The target is an SGNH/GDSL hydrolase family protein from an unclassified Novosphingobium.

Target sequence: MTACIDLGDSIADGVHAAGPGCLNLAHKGWSSARWYARYRTTRIEADRVVISLGSNDRGIDTAPQIEAIRAQIEAARVVWIIPACNARAARAVETLAARYGDATLRIRSLSPDRVHPTGREYRRLARRIDFLANSY

Starting minibinder: SVRREVREKLEAILKQLEKSPVTYDNAKKALYKIEATFDFADQNDLLDDKGKELADDLEDIIEEVEEKKVSPEEAKKKIIKLLNKAIKAFQ

The predicted pose of the binder on its target:
């Protein structure tokens, strides 16, 4: 059984790089639809799953995509990183997480591109994920 | 209120830290709980400019402690100072 999985887009990849060596299913630049198309027949099972999706969802509806993705997941802990650059996607993530009782984390500090966390912020997010995973 | 809940969480962390042995582990426990409390405040839109400044100070202390650049005693002093400022900020 896999201990942890990081999945989604470049932000999940950055959290993965700052984290404890989880299985990396993150792909830079991918939309939620692209991620789902690649992994739609893959069962996602782990003790914890970290998800970042929606930052690249230009011209698509994030909600049905992340709903389909979440349905593939069997995990004790699911943590979503809320996209800072796409308000519609952010609302879809918050709504879905609330429905499943998943945790969410906001990005507090952005790089100059206004999409990606700073290096310090990636470390903070990784630390917060570990804290949430160790809370009963 | 949510604002009172934030203040009460910070007060509880302070009380626990003051009771605890002076160790890196206890300093880190306090720091990570403060960090979680600031995220809770942020999710409830209670983190204003002053709160964001305190959050930056918190990250500085966490880095110093994790890299063992300060003693556990110095860490405790810094954490207490931060907590007192934060508790006042959420009055």
């Amino acid at each position: 059984m896999t201990a942890c999985i990081d999945l989604g887009d470049s932000i999940a990849d950055g959290v993965h790089a700052a984290g404890p060596g989880c299985l990396n299913l993150a792909h830079k630049g991918w939309s939620s639809a692209r991620w789902y198309a690649r992994y739609r027949t893959t069962r996602i099972e782990a003790d914890r799953v970290v998800i970042s999706l929606g930052s690249n969802d230009r011209g698509i509806d994030t909600a049905p995509q992340i709903e389909a993705i979440r349905a593939q997941i069997e995990a004790a802990r699911v943590v979503w990183i809320i996209p800072a650059c796409n308000a519609r996607a952010a609302r879809a993530v918050e709504t879905l997480a609330a429905r499943y009782g998943d945790a969410t984390l906001r990005i507090r500090s952005l790089s100059p591109d206004r999409v990606h966390p700073t290096g310090r912020e990636y470390r903070r997010l990784a630390r917060r994920i570990d804290f949430l995973a160790n809370s009963y | 209120s949510v604002r009172r809940e934030v203040r009460e969480k910070l007060e509880a962390i302070l009380k626990q830290l003051e009771k605890s042995p002076v160790t890196y582990d206890n300093a880190k426990k306090a720091l990570y709980k403060i960090e979680a409390t600031f995220d809770f405040a942020d999710q409830n839109d209670l983190l204003d400019d002053k709160g964001k400044e305190l959050a930056d100070d918190l990250e500085d202390i966490i880095e110093e402690v994790e890299e063992k650049k300060v003693s556990p005693e110095e860490a405790k002093k810094k954490i207490i100072k931060l907590l007192n400022k934060a508790i006042k900020a959420f009055q």

All structures and binding effects described here are computed and would need confirming by experiment.

## Mutant 1: A36Q, D39N

In binder helix 2, A36 lay against target F131, and D39 formed salt bridges with target R108, R124 and R128. Predicted binding was greatly reduced, leaving no reliable docking. Lost charge or crowding at position 36 could have been responsible.

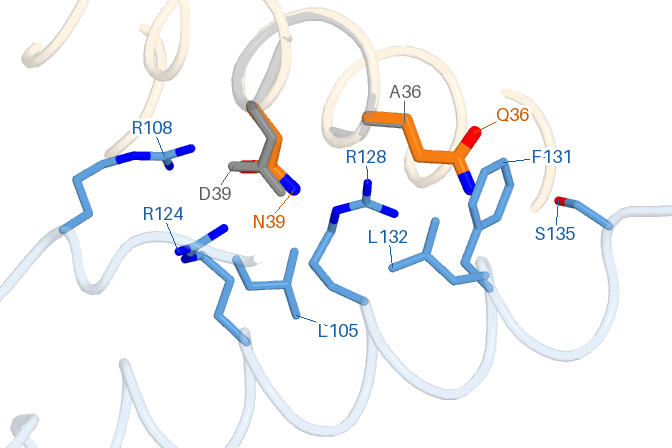
A36Q and D39N overlaid on the earlier pose near target R108, R124, R128 and F131, with old side chains gray, new ones orange and target residues blue. The close-ups each come from a single predicted structure, whose polar contacts are dashed; a bond that most other predictions lack is treated as absent in the text.

## Mutant 2: A36G

This edit removed the methyl group resting on target F131. The mutant was expected to be a weaker binder. Glycine only grazed target R128, probably sacrificing both packing and helix stability.

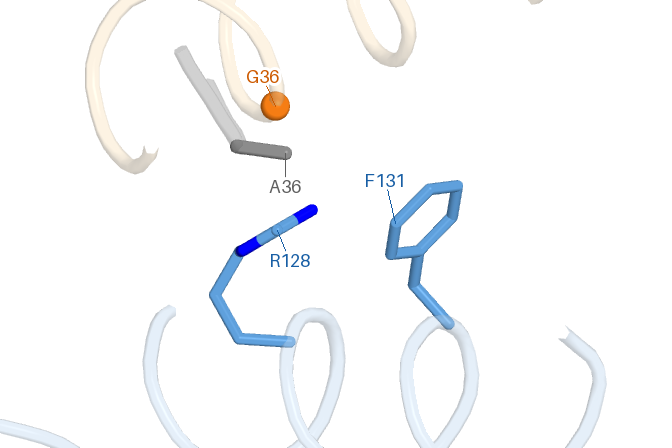
A36G beside target R128 and F131.

## Mutant 3: K33H

K33, in helix 2, also leaned on target F131. Predicted binding improved, and this mutant became the incumbent. Histidine kept the contact; its ring may suit phenylalanine better, and shedding positive charge may help near so many arginines.

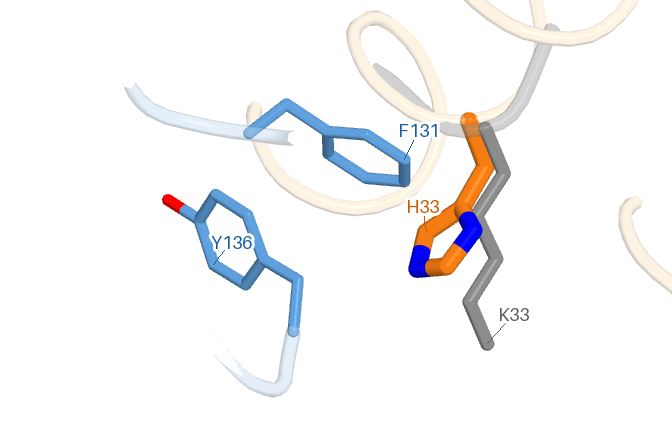
K33H with target F131 and Y136.

## Mutant 4: E59L, E63N

In binder helix 3, E59 lay along target R120 and R124 and paired with R127, while E63 paired with target R120 and R123. The mutant was predicted to bind far more weakly. No convincing complex emerged, plausibly because both edits withdrew negative charge from a basic surface.

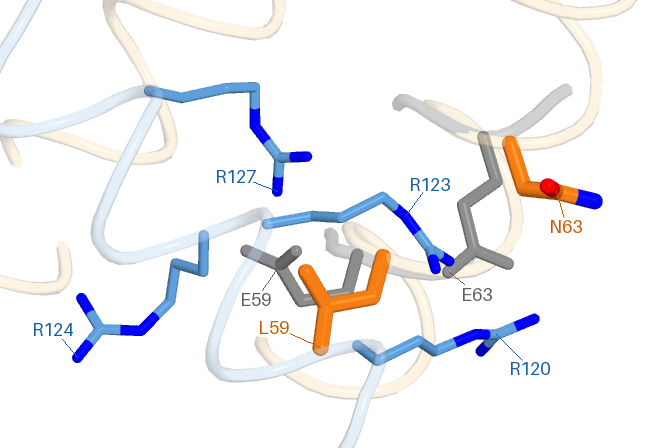
E59L and E63N facing target R120, R123, R124 and R127.

## Mutant 5: E35D, T37V

In helix 2, E35 bridged to target R127 and touched R128, whereas T37 had no lasting contact. Together the edits were expected to enhance affinity, and both were kept. D35 retained those target partners, added salt bridges to R108 and R124, and made a backbone hydrogen bond with R108. Binder Q43 and A55 settled against target R106 and R108, respectively. The shorter acid seemed to fit the arginine cluster better, though V37, still without a steady partner, may have contributed.

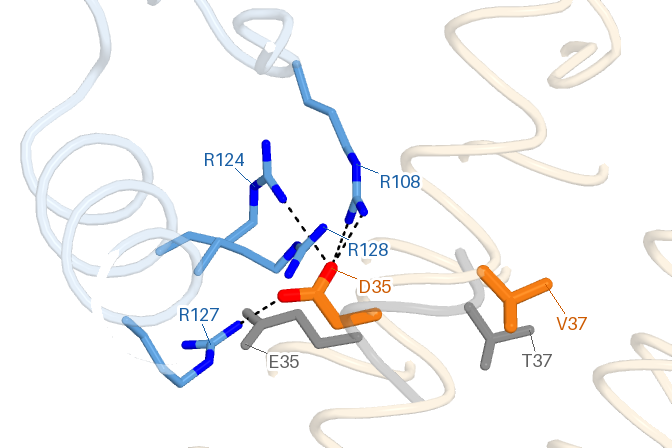
E35D and T37V with target R108, R124, R127 and R128.

## Mutant 6: E59I

Isoleucine replaced the glutamate that touched target R120 and R124 and paired with R127. Predicted binding was essentially unchanged, so the incumbent stayed. I59 preserved the packing. Target R127 lost its bridges to binder positions 35 and 59 but paired with binder E66, which perhaps compensated.

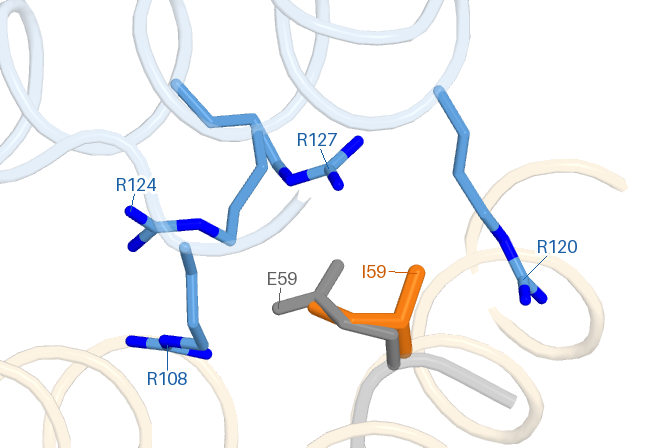
E59I among target R108, R120, R124 and R127.

## Mutant 7: E66M

E66, in helix 3, only brushed target R127. The edit was expected to reduce affinity sharply. Methionine found no steady partner, and losses elsewhere included the bridge from binder D35 to target R127. The faint original contact cannot readily explain this; longer-range attraction may matter.

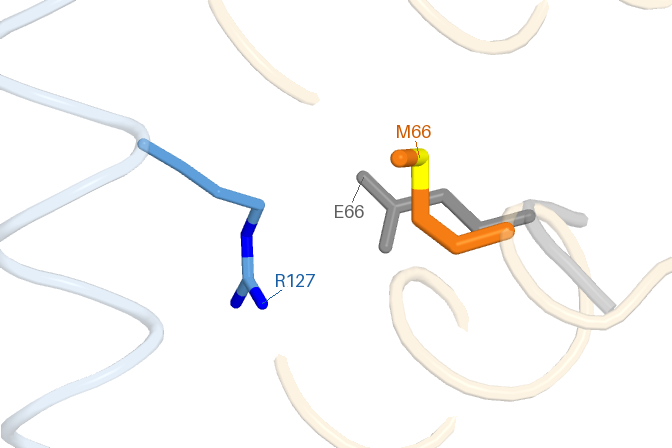
E66M near target R127.

## Mutant 8: D35N, D39L, E63F

Between them, binder D35 and D39 engaged target R108, R124, R127 and R128, while E63 paired with target R120. A much weaker binder was predicted, with no dependable placement. Neutralizing these acids probably removed too much attraction, though their individual shares are unknown.

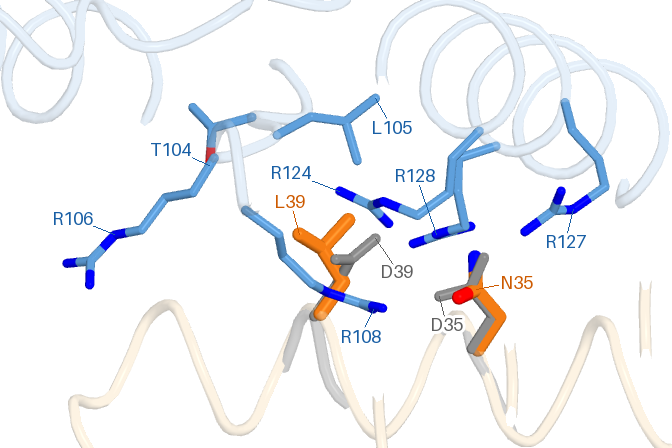
D35N and D39L overlaid on the earlier pose near target R108, R124, R127 and R128.

## Mutant 9: D35L, E59L

Binder D35 bridged to target R108, R124 and R127, sharing the last with binder E59. Predicted binding fell steeply, and the mutant could not be docked with confidence. Since position 59 had tolerated isoleucine, losing D35 was the likelier cause, although neither leucine was tested alone.

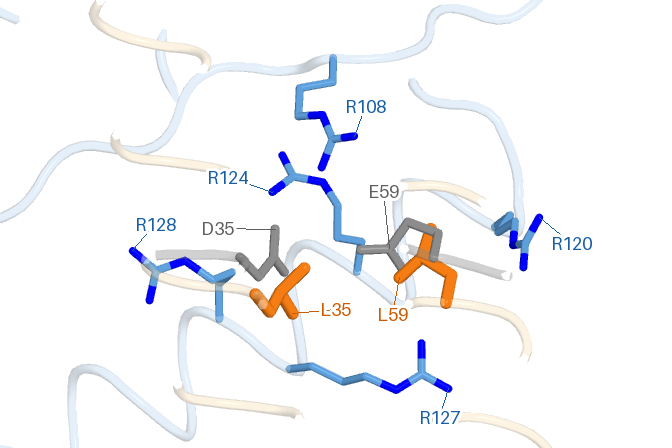
D35L and E59L with target R108, R120, R124 and R127.

## Mutant 10: D60E

D60, in helix 3, formed a salt bridge with target R120. Lengthening it reduced predicted binding. Glutamate scarcely met that arginine despite carrying the same charge, suggesting that the extra methylene misplaced the carboxylate.

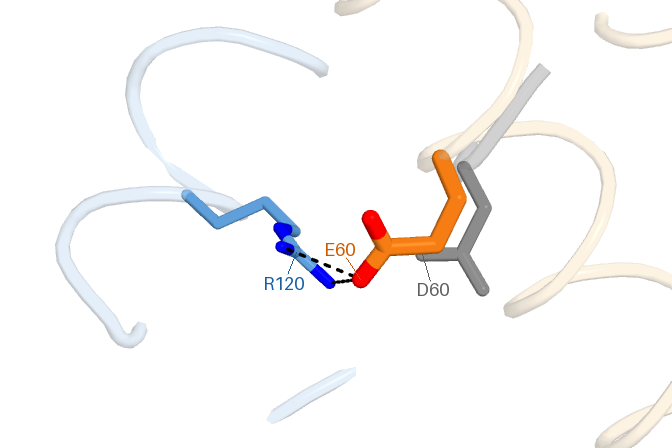
D60E beside target R120.

## Mutant 11: Q43K, E59I

Q43, in helix 2, made backbone hydrogen bonds with target T104 and R106; binder E59 contacted target R120, R124 and R127. Expected affinity stayed about level, and neither edit was adopted. K43 added a hydrogen bond to T104 but lost the one to R106. Binder E66 again picked up R127, so gains and losses may have cancelled.

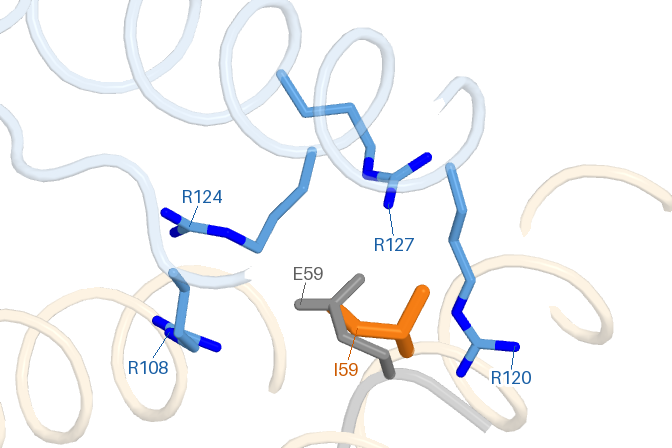
E59I with target R108, R120, R124 and R127.

## Mutant 12: D45E, D60S, I62Y

The binder's loop residue D45 paired with target R106; in helix 3, D60 paired with target R120 and I62 rested on target R127. This combination was predicted to bind much more weakly. E45 and Y62 kept their partners, but S60 offered only a hydrogen bond, and binder Q43 let go of R106. Lost charge or the bulk of tyrosine could each have contributed.

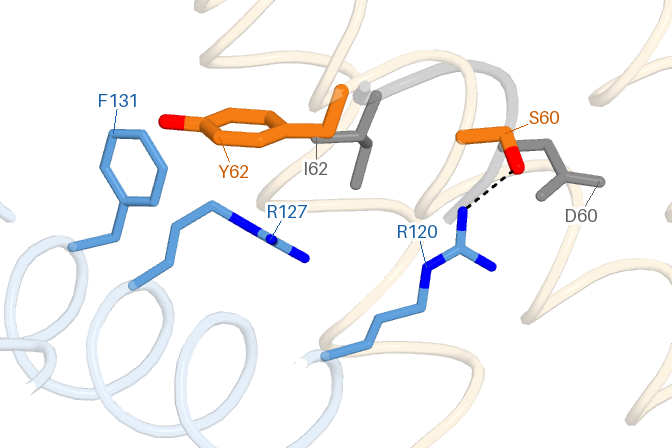
D60S and I62Y near target R120, R127 and F131.

## Mutant 13: D42N

D42, in helix 2, made a backbone hydrogen bond with target R106. Predicted binding was about the same, and the incumbent stood. Asparagine preserved that bond, suggesting that this position did not need a charge.

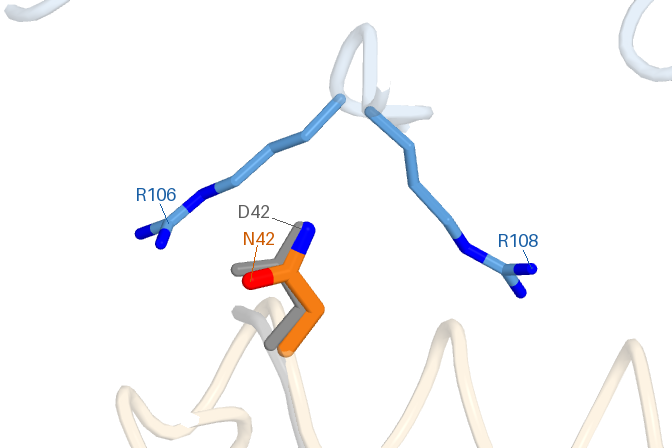
D42N beside target R106 and R108.

## Mutant 14: D35E, A36L, E59D

Binder D35 bridged to target R108, R124 and R127, A36 touched target F131, and E59 also paired with R127. The edits were expected to reduce affinity greatly, and no credible binding mode remained. Charge was conserved, which pointed to altered reach of the acids or crowding by leucine.

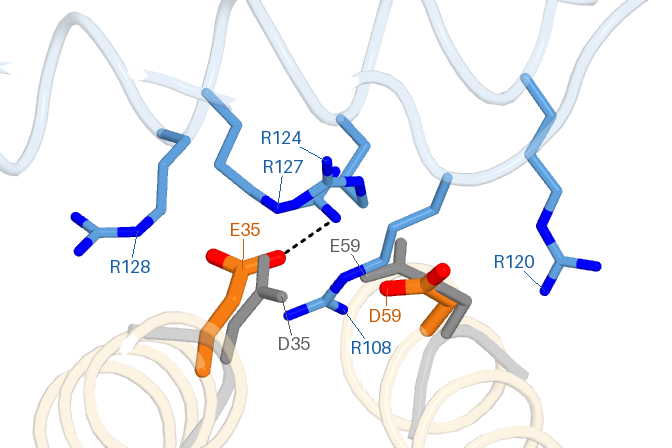
D35E and E59D among target R108, R120, R124 and R127.

## Mutant 15: Q43K, K52R, I62V

Binder Q43 held target T104 and R106; in helix 3, K52 had no stable partner and I62 lay against target R127. The mutant was predicted to bind more tightly and became the incumbent. K43 again added a hydrogen bond to T104, V62 stayed against R127, and R52 hydrogen-bonded to the backbone of target R108. That new link is an attractive explanation, given the neutral result of mutant 11, but no edit was isolated.

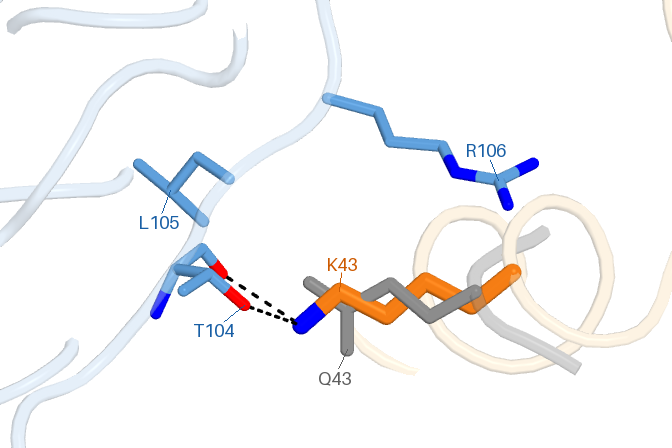
Q43K with target T104, L105 and R106.

## Mutant 16: D39Q, E59Y

Binder D39 paired with target R108, R124 and R128, and E59 with target R127. This was expected to be a far weaker binder, and its placement was uncertain. Losing the D39 charge was a likely cause, possibly compounded by the large ring at position 59.

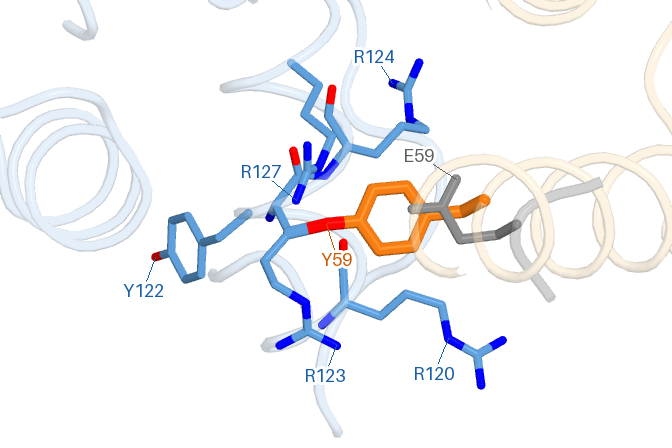
E59Y near target R120, R123, R124 and R127.

## Mutant 17: D39S

Here the acid bridging target R108, R124 and R128 was changed alone. Predicted binding was greatly reduced. Serine managed only a hydrogen bond to R108, and binder D35 lost its backbone bond to that residue. A small neutral group apparently could not replace the carboxylate, consistent with every other mutant lacking D39.

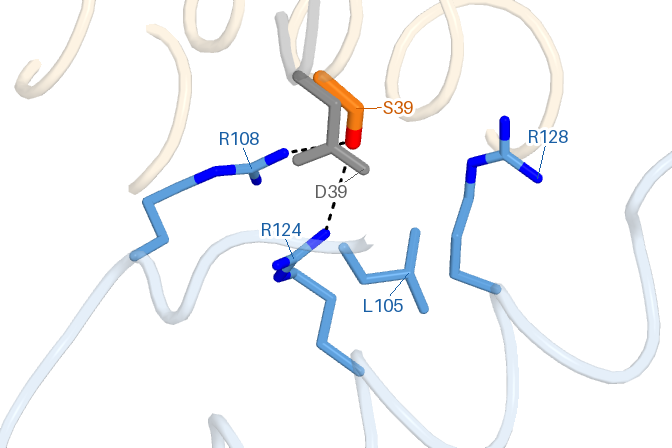
D39S facing target R108, R124 and R128.

## What this target wants

The best design was mutant 15, carrying K33H, E35D, T37V, Q43K, K52R and I62V. It had a confidently modelled interface and was predicted to bind far more tightly than the start.

Final sequence: SVRREVREKLEAILKQLEKSPVTYDNAKKALYHIDAVFDFADKNDLLDDKGRELADDLEDIVEEVEEKKVSPEEAKKKIIKLLNKAIKAFQ

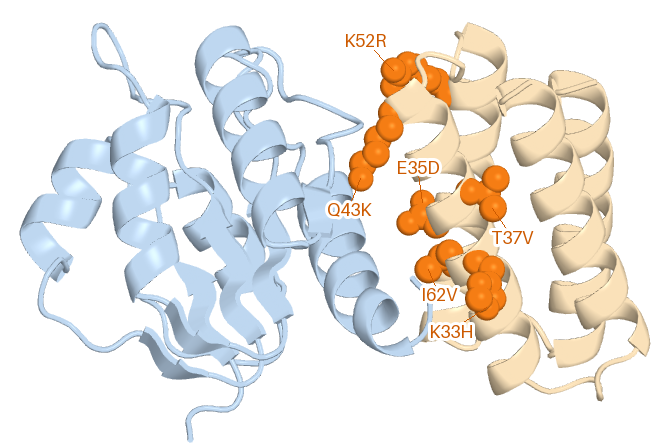
The final complex, with the target pale blue, the binder pale orange and side chains changed from the start as orange spheres.

The predictions favor carefully placed acids against the target's arginines. Aspartates at binder positions 35 and 39 serve the target cluster of R108, R124, R127 and R128, with the clearest evidence for D39. Binder D60 and E63 meet target R120, and E66 is worth keeping despite its slight contact. Charge appears optional at binder positions 42 and 59, where asparagine and isoleucine, respectively, were tolerated.

Around those acids, the favored binder sets the rings of Y32 and H33 against target F131, keeps alanine at 36, and lays a modest aliphatic side chain at 62 on target R127. Its K43 and R52 supply hydrogen bonds to target T104 and R108. The predictions argue against neutralizing the central acids, lengthening D60 or putting glycine at 36 and, less certainly, against bulky side chains at 36 and 62.